Biochemist: The target is an LTXXQ motif family protein from Flavobacterium, and the site lies on its helices. Our binder is an 82-residue minibinder.

Target sequence: MKKLIAVVTLVLAFSVSAQAQDKKSNFNDAAQKDVAALIEKVTIDQTLKQDMYTLMVSKHEMLAAAKSPADKQKVSDMIEHKILSGVSKEQRKVLTDNPALLKQLSH

Starting binder: SEELSEEEREEKKKLLKKLRKEVSDFVTKFKAGKVSAEEFESFIKEIKEEIAKLEALEGDPSLPLWLLAKMVEALENAFANQ

This is the structural model for those sequences.
Amino acid sequence: MKKLIAVVTLVLAFSVSAQAQDKKSNFNDAAQKDVAALIEKVTIDQTLKQDMYTLMVSKHEMLAAAKSPADKQKVSDMIEHKILSGVSKEQRKVLTDNPALLKQLSH
Amino acid sequence: SEELSEEEREEKKKLLKKLRKEVSDFVTKFKAGKVSAEEFESFIKEIKEEIAKLEALEGDPSLPLWLLAKMVEALENAFANQ
Repeated sequence: MKKLIAVVTLVLAFSVSAQAQDKKSNFNDAAQKDVAALIEKVTIDQTLKQDMYTLMVSKHEMLAAAKSPADKQKVSDMIEHKILSGVSKEQRKVLTDNPALLKQLSH
Repeated sequence: SEELSEEEREEKKKLLKKLRKEVSDFVTKFKAGKVSAEEFESFIKEIKEEIAKLEALEGDPSLPLWLLAKMVEALENAFANQ
């Protein structure tokens, strides 16, 4: 628990300005919902859960910063690649068999 | 082709776990104020060289490598803002 919070806090503290602090709180909440949806369908260990949480926060930050639909799509494509490259073969099959979940996590 | 052998994949996996722990430990030390500028520059140079080797190997970085690079970038930004 404390390790997850510390890693997330470090990444967020180093990657965001003071102005983004309030938006970062909203991104944390959205990322928690994303991870909750993930663990309903996919069994993951605590390390992967933390990695996915960090990735989801970064996703929401990058999508909020993107200036065009084309840039948002580039973010979504990159996030999908990170999700699928971060999981085991068995976990990946569950995600590819559930495209609505994969879309929710990458968008 | 771009595919790594199974042996190469296992070696990369072990290296990524090691590098991730090294960066995490260094961040703890840095936040405690226990890292000199010389130590910081030396660590960053070394860790970036290792990351660059892995990026050349993977092409499109996997999640663990991408996160490691992000942690190092955040650490550099924190140092620059001291």

How do they meet?

Structural biologist: All the structures and binding effects we discuss are computed, not measured. The binder's third helix and the preceding loop lie against target residues from Asp51 to Met62 and from Met78 to Gly86. Its first helix also reaches Asp51, and further contacts involve target Leu10 and Phe14.

Biochemist: What does the candidate Arg20Met+Ala74Gly do?

Structural biologist: Binder Arg20, in helix 1, forms a salt bridge with target Asp51, while Ala74, in helix 3, rests against target Phe14. Predicted affinity is lower, and no reliable binding arrangement emerges. Losing the charge pair could be responsible, as could glycine's tendency to loosen helices.

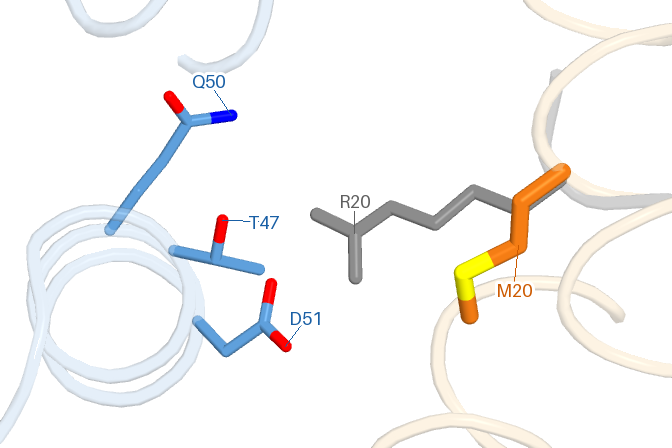
Arg20Met laid onto the earlier pose, with the old side chain gray, the new one orange, and target Thr47, Gln50 and Asp51 blue. The close-ups each come from a single predicted structure, whose polar contacts are dashed; only those that persist from model to model count as bonds in the text.

Biochemist: And Arg20Val+Lys31Arg?

Structural biologist: Besides the bridging arginine, this changes a helix 1 lysine that grazes target Leu10. It scores far below the parent sequence, our best so far. Its placement is uncertain. Valine cannot pair with target Asp51 and suits helices poorly, though either replacement may contribute.

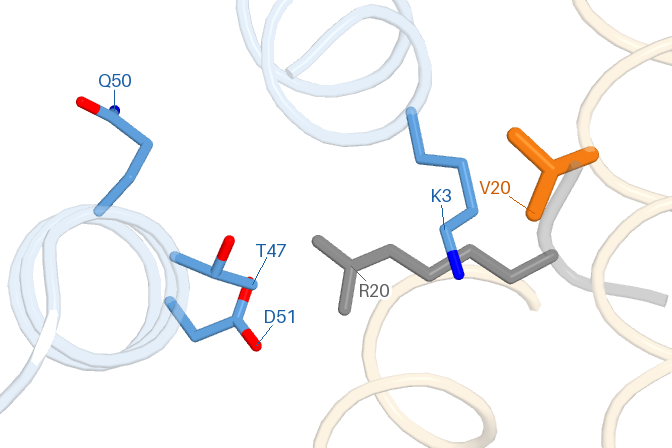
Arg20Val with target Lys3, Thr47, Gln50 and Asp51.

Biochemist: What about Glu50Asn?

Structural biologist: Binder Glu50 sits in helix 2 without a steady target contact. The replacement is predicted to improve binding and joins the parent sequence. Asn50 has no steady partner either. Elsewhere, binder Met71 gains contact with target Leu10, and Asp60 stops packing against target His81. These changes don't clearly explain the gain.

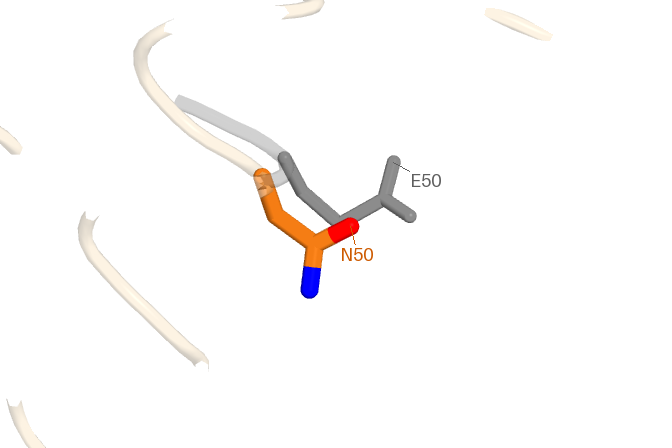
Glu50Asn, with no target residue close enough to draw.

Biochemist: How does Ser24Ala fare?

Structural biologist: This helix 1 serine has no lasting hold on the target. Predicted affinity is essentially unchanged, so serine stays. Alanine adds no contact, while the pose shifts and binder Met71 and Leu75 leave target Leu10 and Phe14, respectively. Those contacts may be worth little.

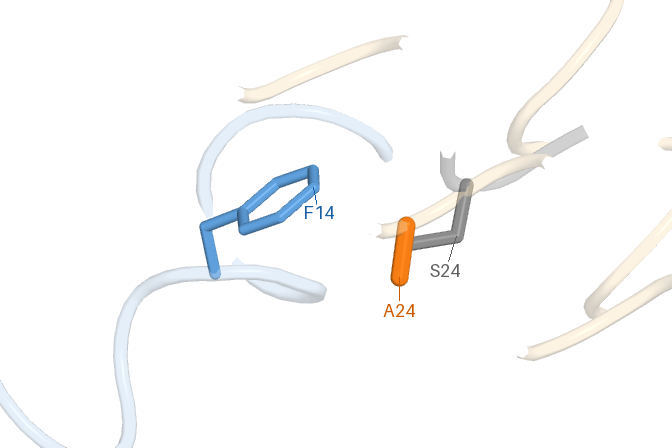
Ser24Ala with target Phe14.

Biochemist: What happens with Trp66Gln?

Structural biologist: Binder Trp66, in helix 3, lies against target Leu55, Ser58, Met62, Met78 and Lys82. The replacement is predicted to destabilize the complex. The binder sits differently, and glutamine finds no steady partner. A smaller, polar side chain probably cannot cover this largely nonpolar surface.

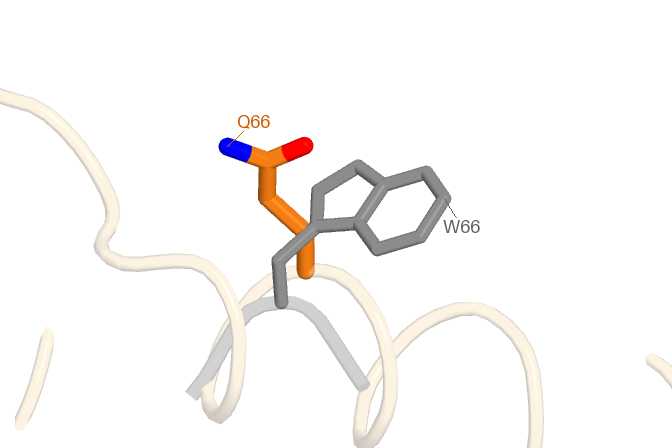
Trp66Gln, with the old binder laid onto the new pose and no target residue within drawing range.

Biochemist: And Val27Trp+Met71Ile?

Structural biologist: In the parent sequence, Val27 of helix 1 touches target Leu10 and Phe14, and Met71 of helix 3 shares Leu10. The pair is computed to be unfavorable. Neither new residue holds a contact, and binder Leu75 loses target Phe14, although Asp60 again packs against target His81. Both newcomers are hydrophobic, so shape may be the problem.

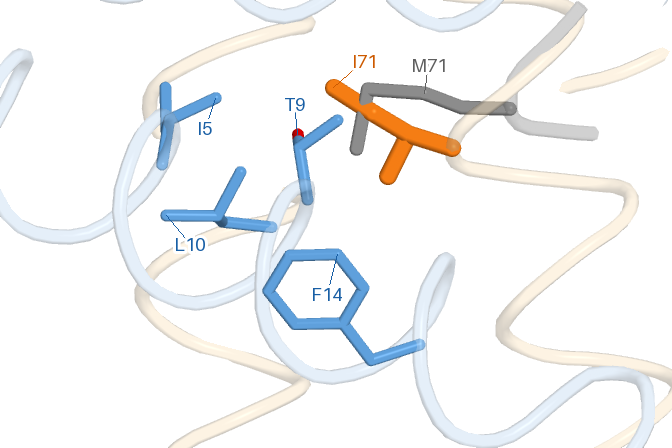
Met71Ile with target Ile5, Thr9, Leu10 and Phe14.

Biochemist: What does Trp66Ile give?

Structural biologist: It removes the rings spanning the target patch around Leu55 and Lys82. Predicted affinity is much lower, with no dependable pose. Hydrophobicity alone seems insufficient here, as isoleucine lacks tryptophan's broad, flat face.

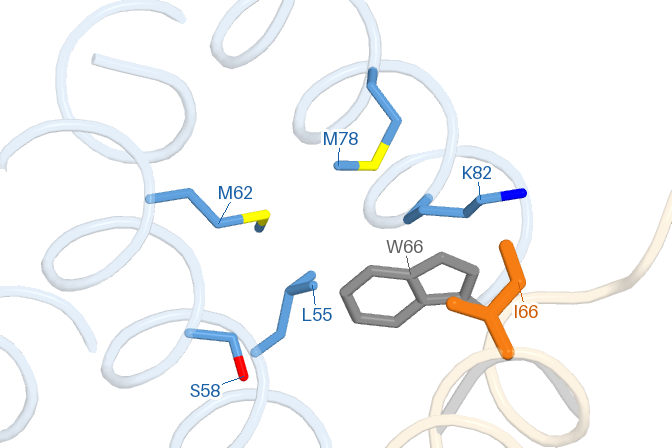
Trp66Ile laid onto the earlier pose, with target Leu55, Ser58, Met62, Met78 and Lys82.

Biochemist: How about Pro61Trp+Met71Trp?

Structural biologist: Pro61, in the binder's loop, makes a backbone hydrogen bond with target Lys82, and Met71 touches target Leu10. This candidate is predicted to impair binding severely and cannot be placed with confidence. Losing proline may slacken the loop, or either tryptophan may crowd its surroundings.

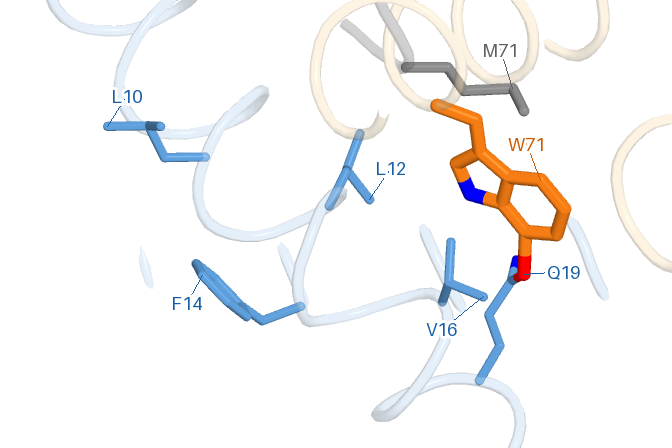
Met71Trp with target Leu10, Leu12, Phe14, Val16 and Gln19.

Biochemist: And Val27Met+Leu67Asn?

Structural biologist: Binder Val27 meets target Leu10 and Phe14, while Leu67, in helix 3, leans on target Asp51 and Thr54. The candidate scores far below the parent sequence. Met27 keeps both contacts, and Asn67 touches Thr54 and hydrogen bonds to Asp51's side chain and backbone. Binder Asp60 gains a hydrogen bond to target His81, but Leu63 loses target Lys82 and Ser85, and Met71 loses target Leu10. Perhaps the new bonds don't repay stripping water from asparagine, though its effect isn't isolated.

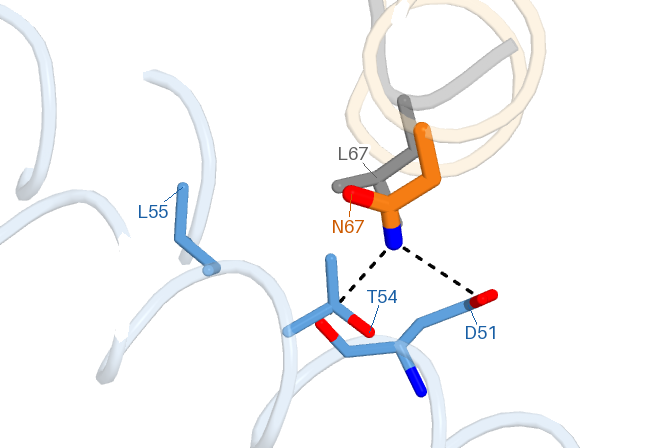
Leu67Asn with target Asp51, Thr54 and Leu55.

Biochemist: What about Leu67Ile+Phe79Tyr?

Structural biologist: Binder Leu67 contacts target Asp51 and Thr54, while Phe79, farther along helix 3, has no steady partner. Predicted affinity is higher, and both replacements enter the parent sequence. Ile67 keeps leucine's contacts and Tyr79 adds none. As the pose shifts, binder Asp60 gains packing and a backbone hydrogen bond with target His81, Trp66 trades target Met62 and Met78 for Thr54, and Met71 leaves target Leu10. The helix may seat better, but neither replacement can take sole credit.

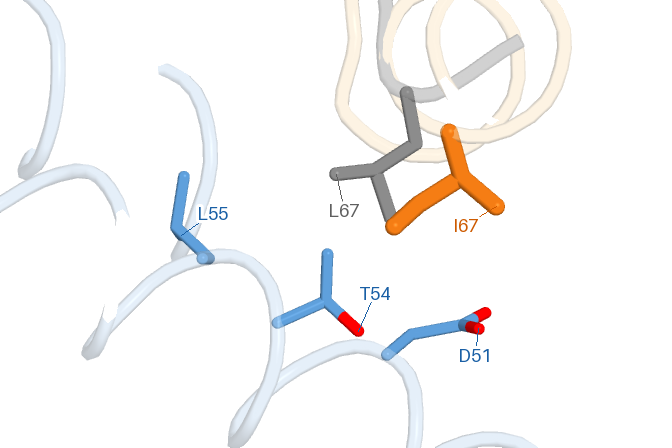
Leu67Ile with target Asp51, Thr54 and Leu55.

Biochemist: What does Ser24Ala do in this background?

Structural biologist: The serine still lacks a steady target contact. The candidate scores about level with the parent sequence and isn't kept. Alanine doesn't engage the target either, which probably explains the indifference.

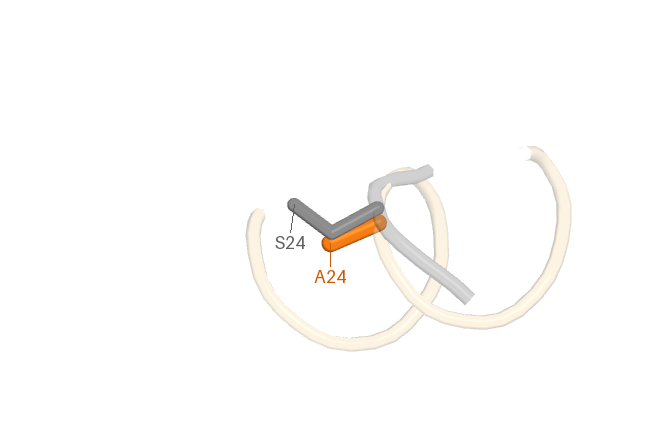
Ser24Ala, with no target residue near enough to show.

Biochemist: And Ile67Val?

Structural biologist: The isoleucine rests on target Asp51 and Thr54. Shortening it is computed to be unfavorable. Valine keeps both partners and binder Leu63 gains target Asp51, but Asp60 loses its backbone hydrogen bond with target His81. With one carbon fewer, valine may fill the space less well.

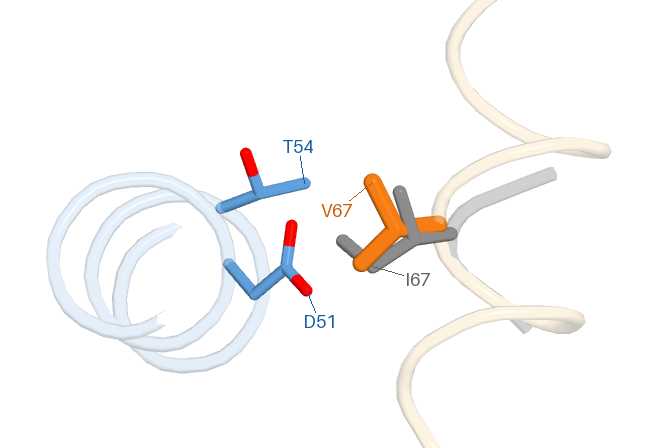
Ile67Val with target Asp51 and Thr54.

Biochemist: How does Val27Ala fare?

Structural biologist: In the current parent sequence, Val27 no longer touches the target consistently. The replacement is computed to be roughly neutral, and valine stays. The pose shifts and alanine makes no steady contact, suggesting this position now contributes little.

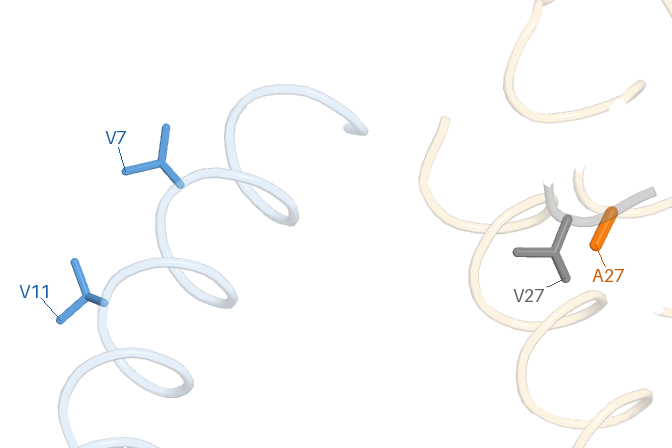
Val27Ala with target Val7 and Val11.

Biochemist: What happens with Trp66Asp?

Structural biologist: The tryptophan now covers target Thr54, Leu55, Ser58 and Lys82. Aspartate is predicted to destabilize the complex greatly. The binder adopts another pose, with no steady contact from Asp66. A short, charged group is probably a poor substitute for the rings, even near a lysine.

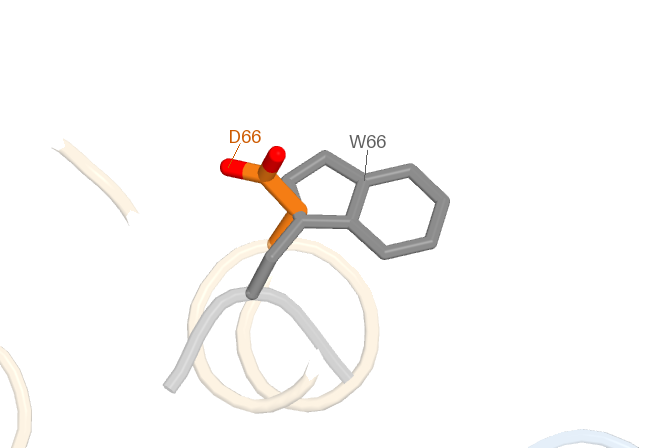
Trp66Asp, with the old binder laid onto the new pose and no target residue close enough to draw.

Biochemist: And Trp66Ile+Asn81Gln?

Structural biologist: This changes the same tryptophan and binder Asn81, which has no steady partner at the end of helix 3. Predicted affinity is far lower, and the binding arrangement is unresolved. Trp66Ile alone behaves similarly in the earlier parent sequence, making it the likely cause.

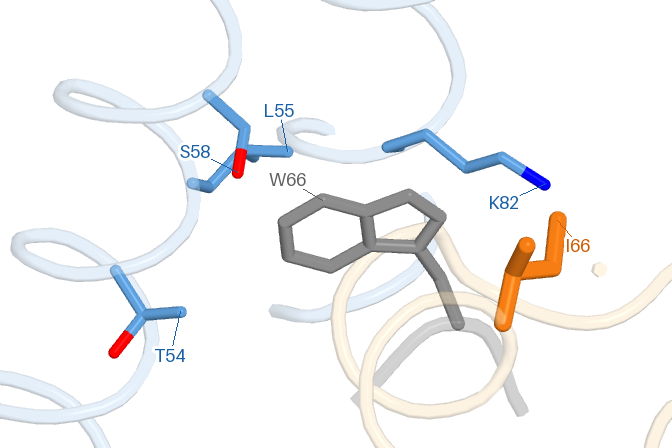
Trp66Ile with target Thr54, Leu55, Ser58 and Lys82.

Biochemist: What about Arg20Lys+Leu63Tyr?

Structural biologist: Binder Arg20 pairs with target Asp51. Leu63, in helix 3, nestles among target Met52, Leu55, Lys82 and Gly86, with a backbone hydrogen bond to Ser85. The combination is computed to be strongly unfavorable, leaving no trustworthy pose. Tyrosine may be too large for that hollow, and lysine retains arginine's charge without its reach or geometry.

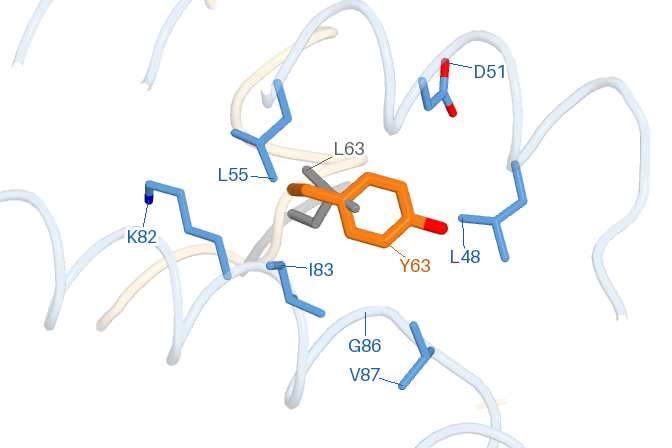
Leu63Tyr with target Leu48, Asp51, Leu55, Lys82, Ile83, Gly86 and Val87.

Biochemist: How about Lys31Phe+Ser62Gln?

Structural biologist: Binder Lys31 only brushes target Leu10, and Ser62, in the loop, skims target His81, Lys82 and Ser85. The candidate scores below the parent sequence. Phe31 finds no steady partner, while Gln62 settles against Ser85. The pose shifts and binder Asp60 loses its backbone hydrogen bond with target His81, which may outweigh the added contact.

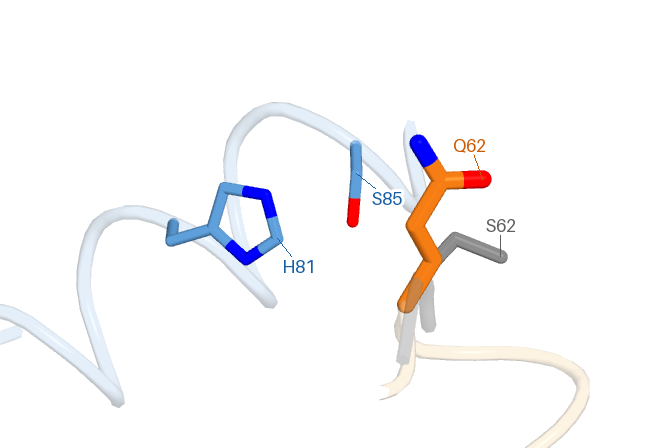
Ser62Gln with target His81 and Ser85.

Biochemist: And Arg20Ile+Met71Trp?

Structural biologist: Binder Arg20 bridges to target Asp51, while Met71 now has no consistent contact. These replacements are predicted to impair binding sharply, and no convincing pose appears. Isoleucine cannot form the salt bridge, a plausible cause, although tryptophan's bulk could also matter.

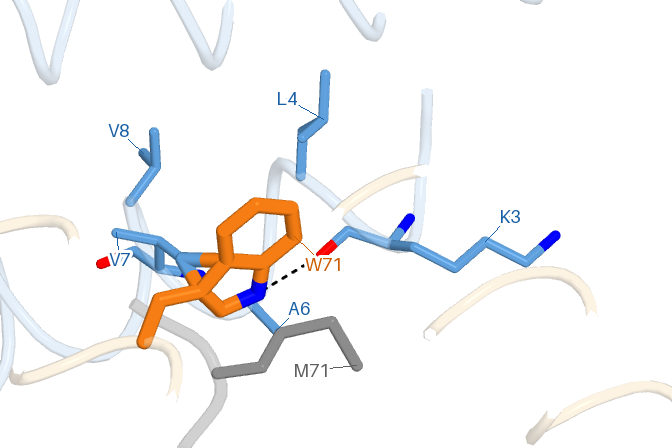
Met71Trp with target Lys3, Leu4, Ala6, Val7 and Val8.

Biochemist: Which design is best overall?

Structural biologist: The one carrying Glu50Asn+Leu67Ile+Phe79Tyr. It scores far above the start, and its interface is predicted with confidence.

Final sequence: SEELSEEEREEKKKLLKKLRKEVSDFVTKFKAGKVSAEEFESFIKEIKENIAKLEALEGDPSLPLWILAKMVEALENAYANQ

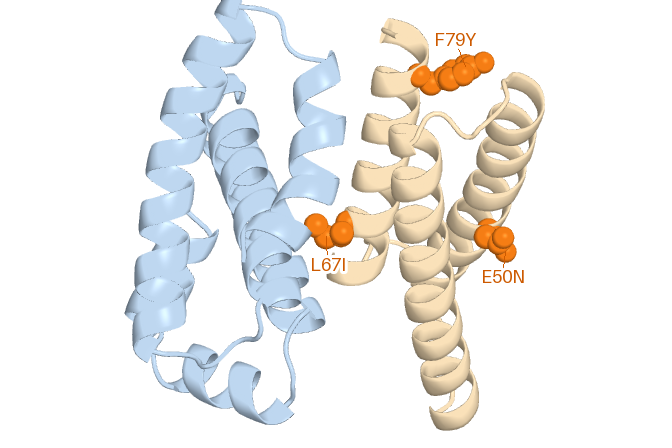
The final complex, with the target pale blue, the binder pale orange and side chains differing from the start as orange spheres.

Biochemist: So what does this target want from a binder?

Structural biologist: The predictions most clearly favor tryptophan at binder position 66, covering target Thr54, Leu55, Ser58 and Lys82. At 67 they favor a nonpolar side chain larger than valine, such as isoleucine, against target Asp51 and Thr54. They also favor keeping Arg20 for target Asp51, Leu63 for the hollow by target Met52 and Gly86, and Pro61 in the loop, though that evidence comes from paired replacements. Binder Asp60, which contacts target His81 and forms a salt bridge with Lys82, and binder Ala78, against target Phe14, complete the modelled interface but are untested.

The predictions argue against smaller side chains at 66, whether polar, charged or aliphatic. More tentatively, they disfavor losing the charge at 20, adding bulk at 61, 63 or 71, and trading nonpolar packing at 67 for hydrogen bonds.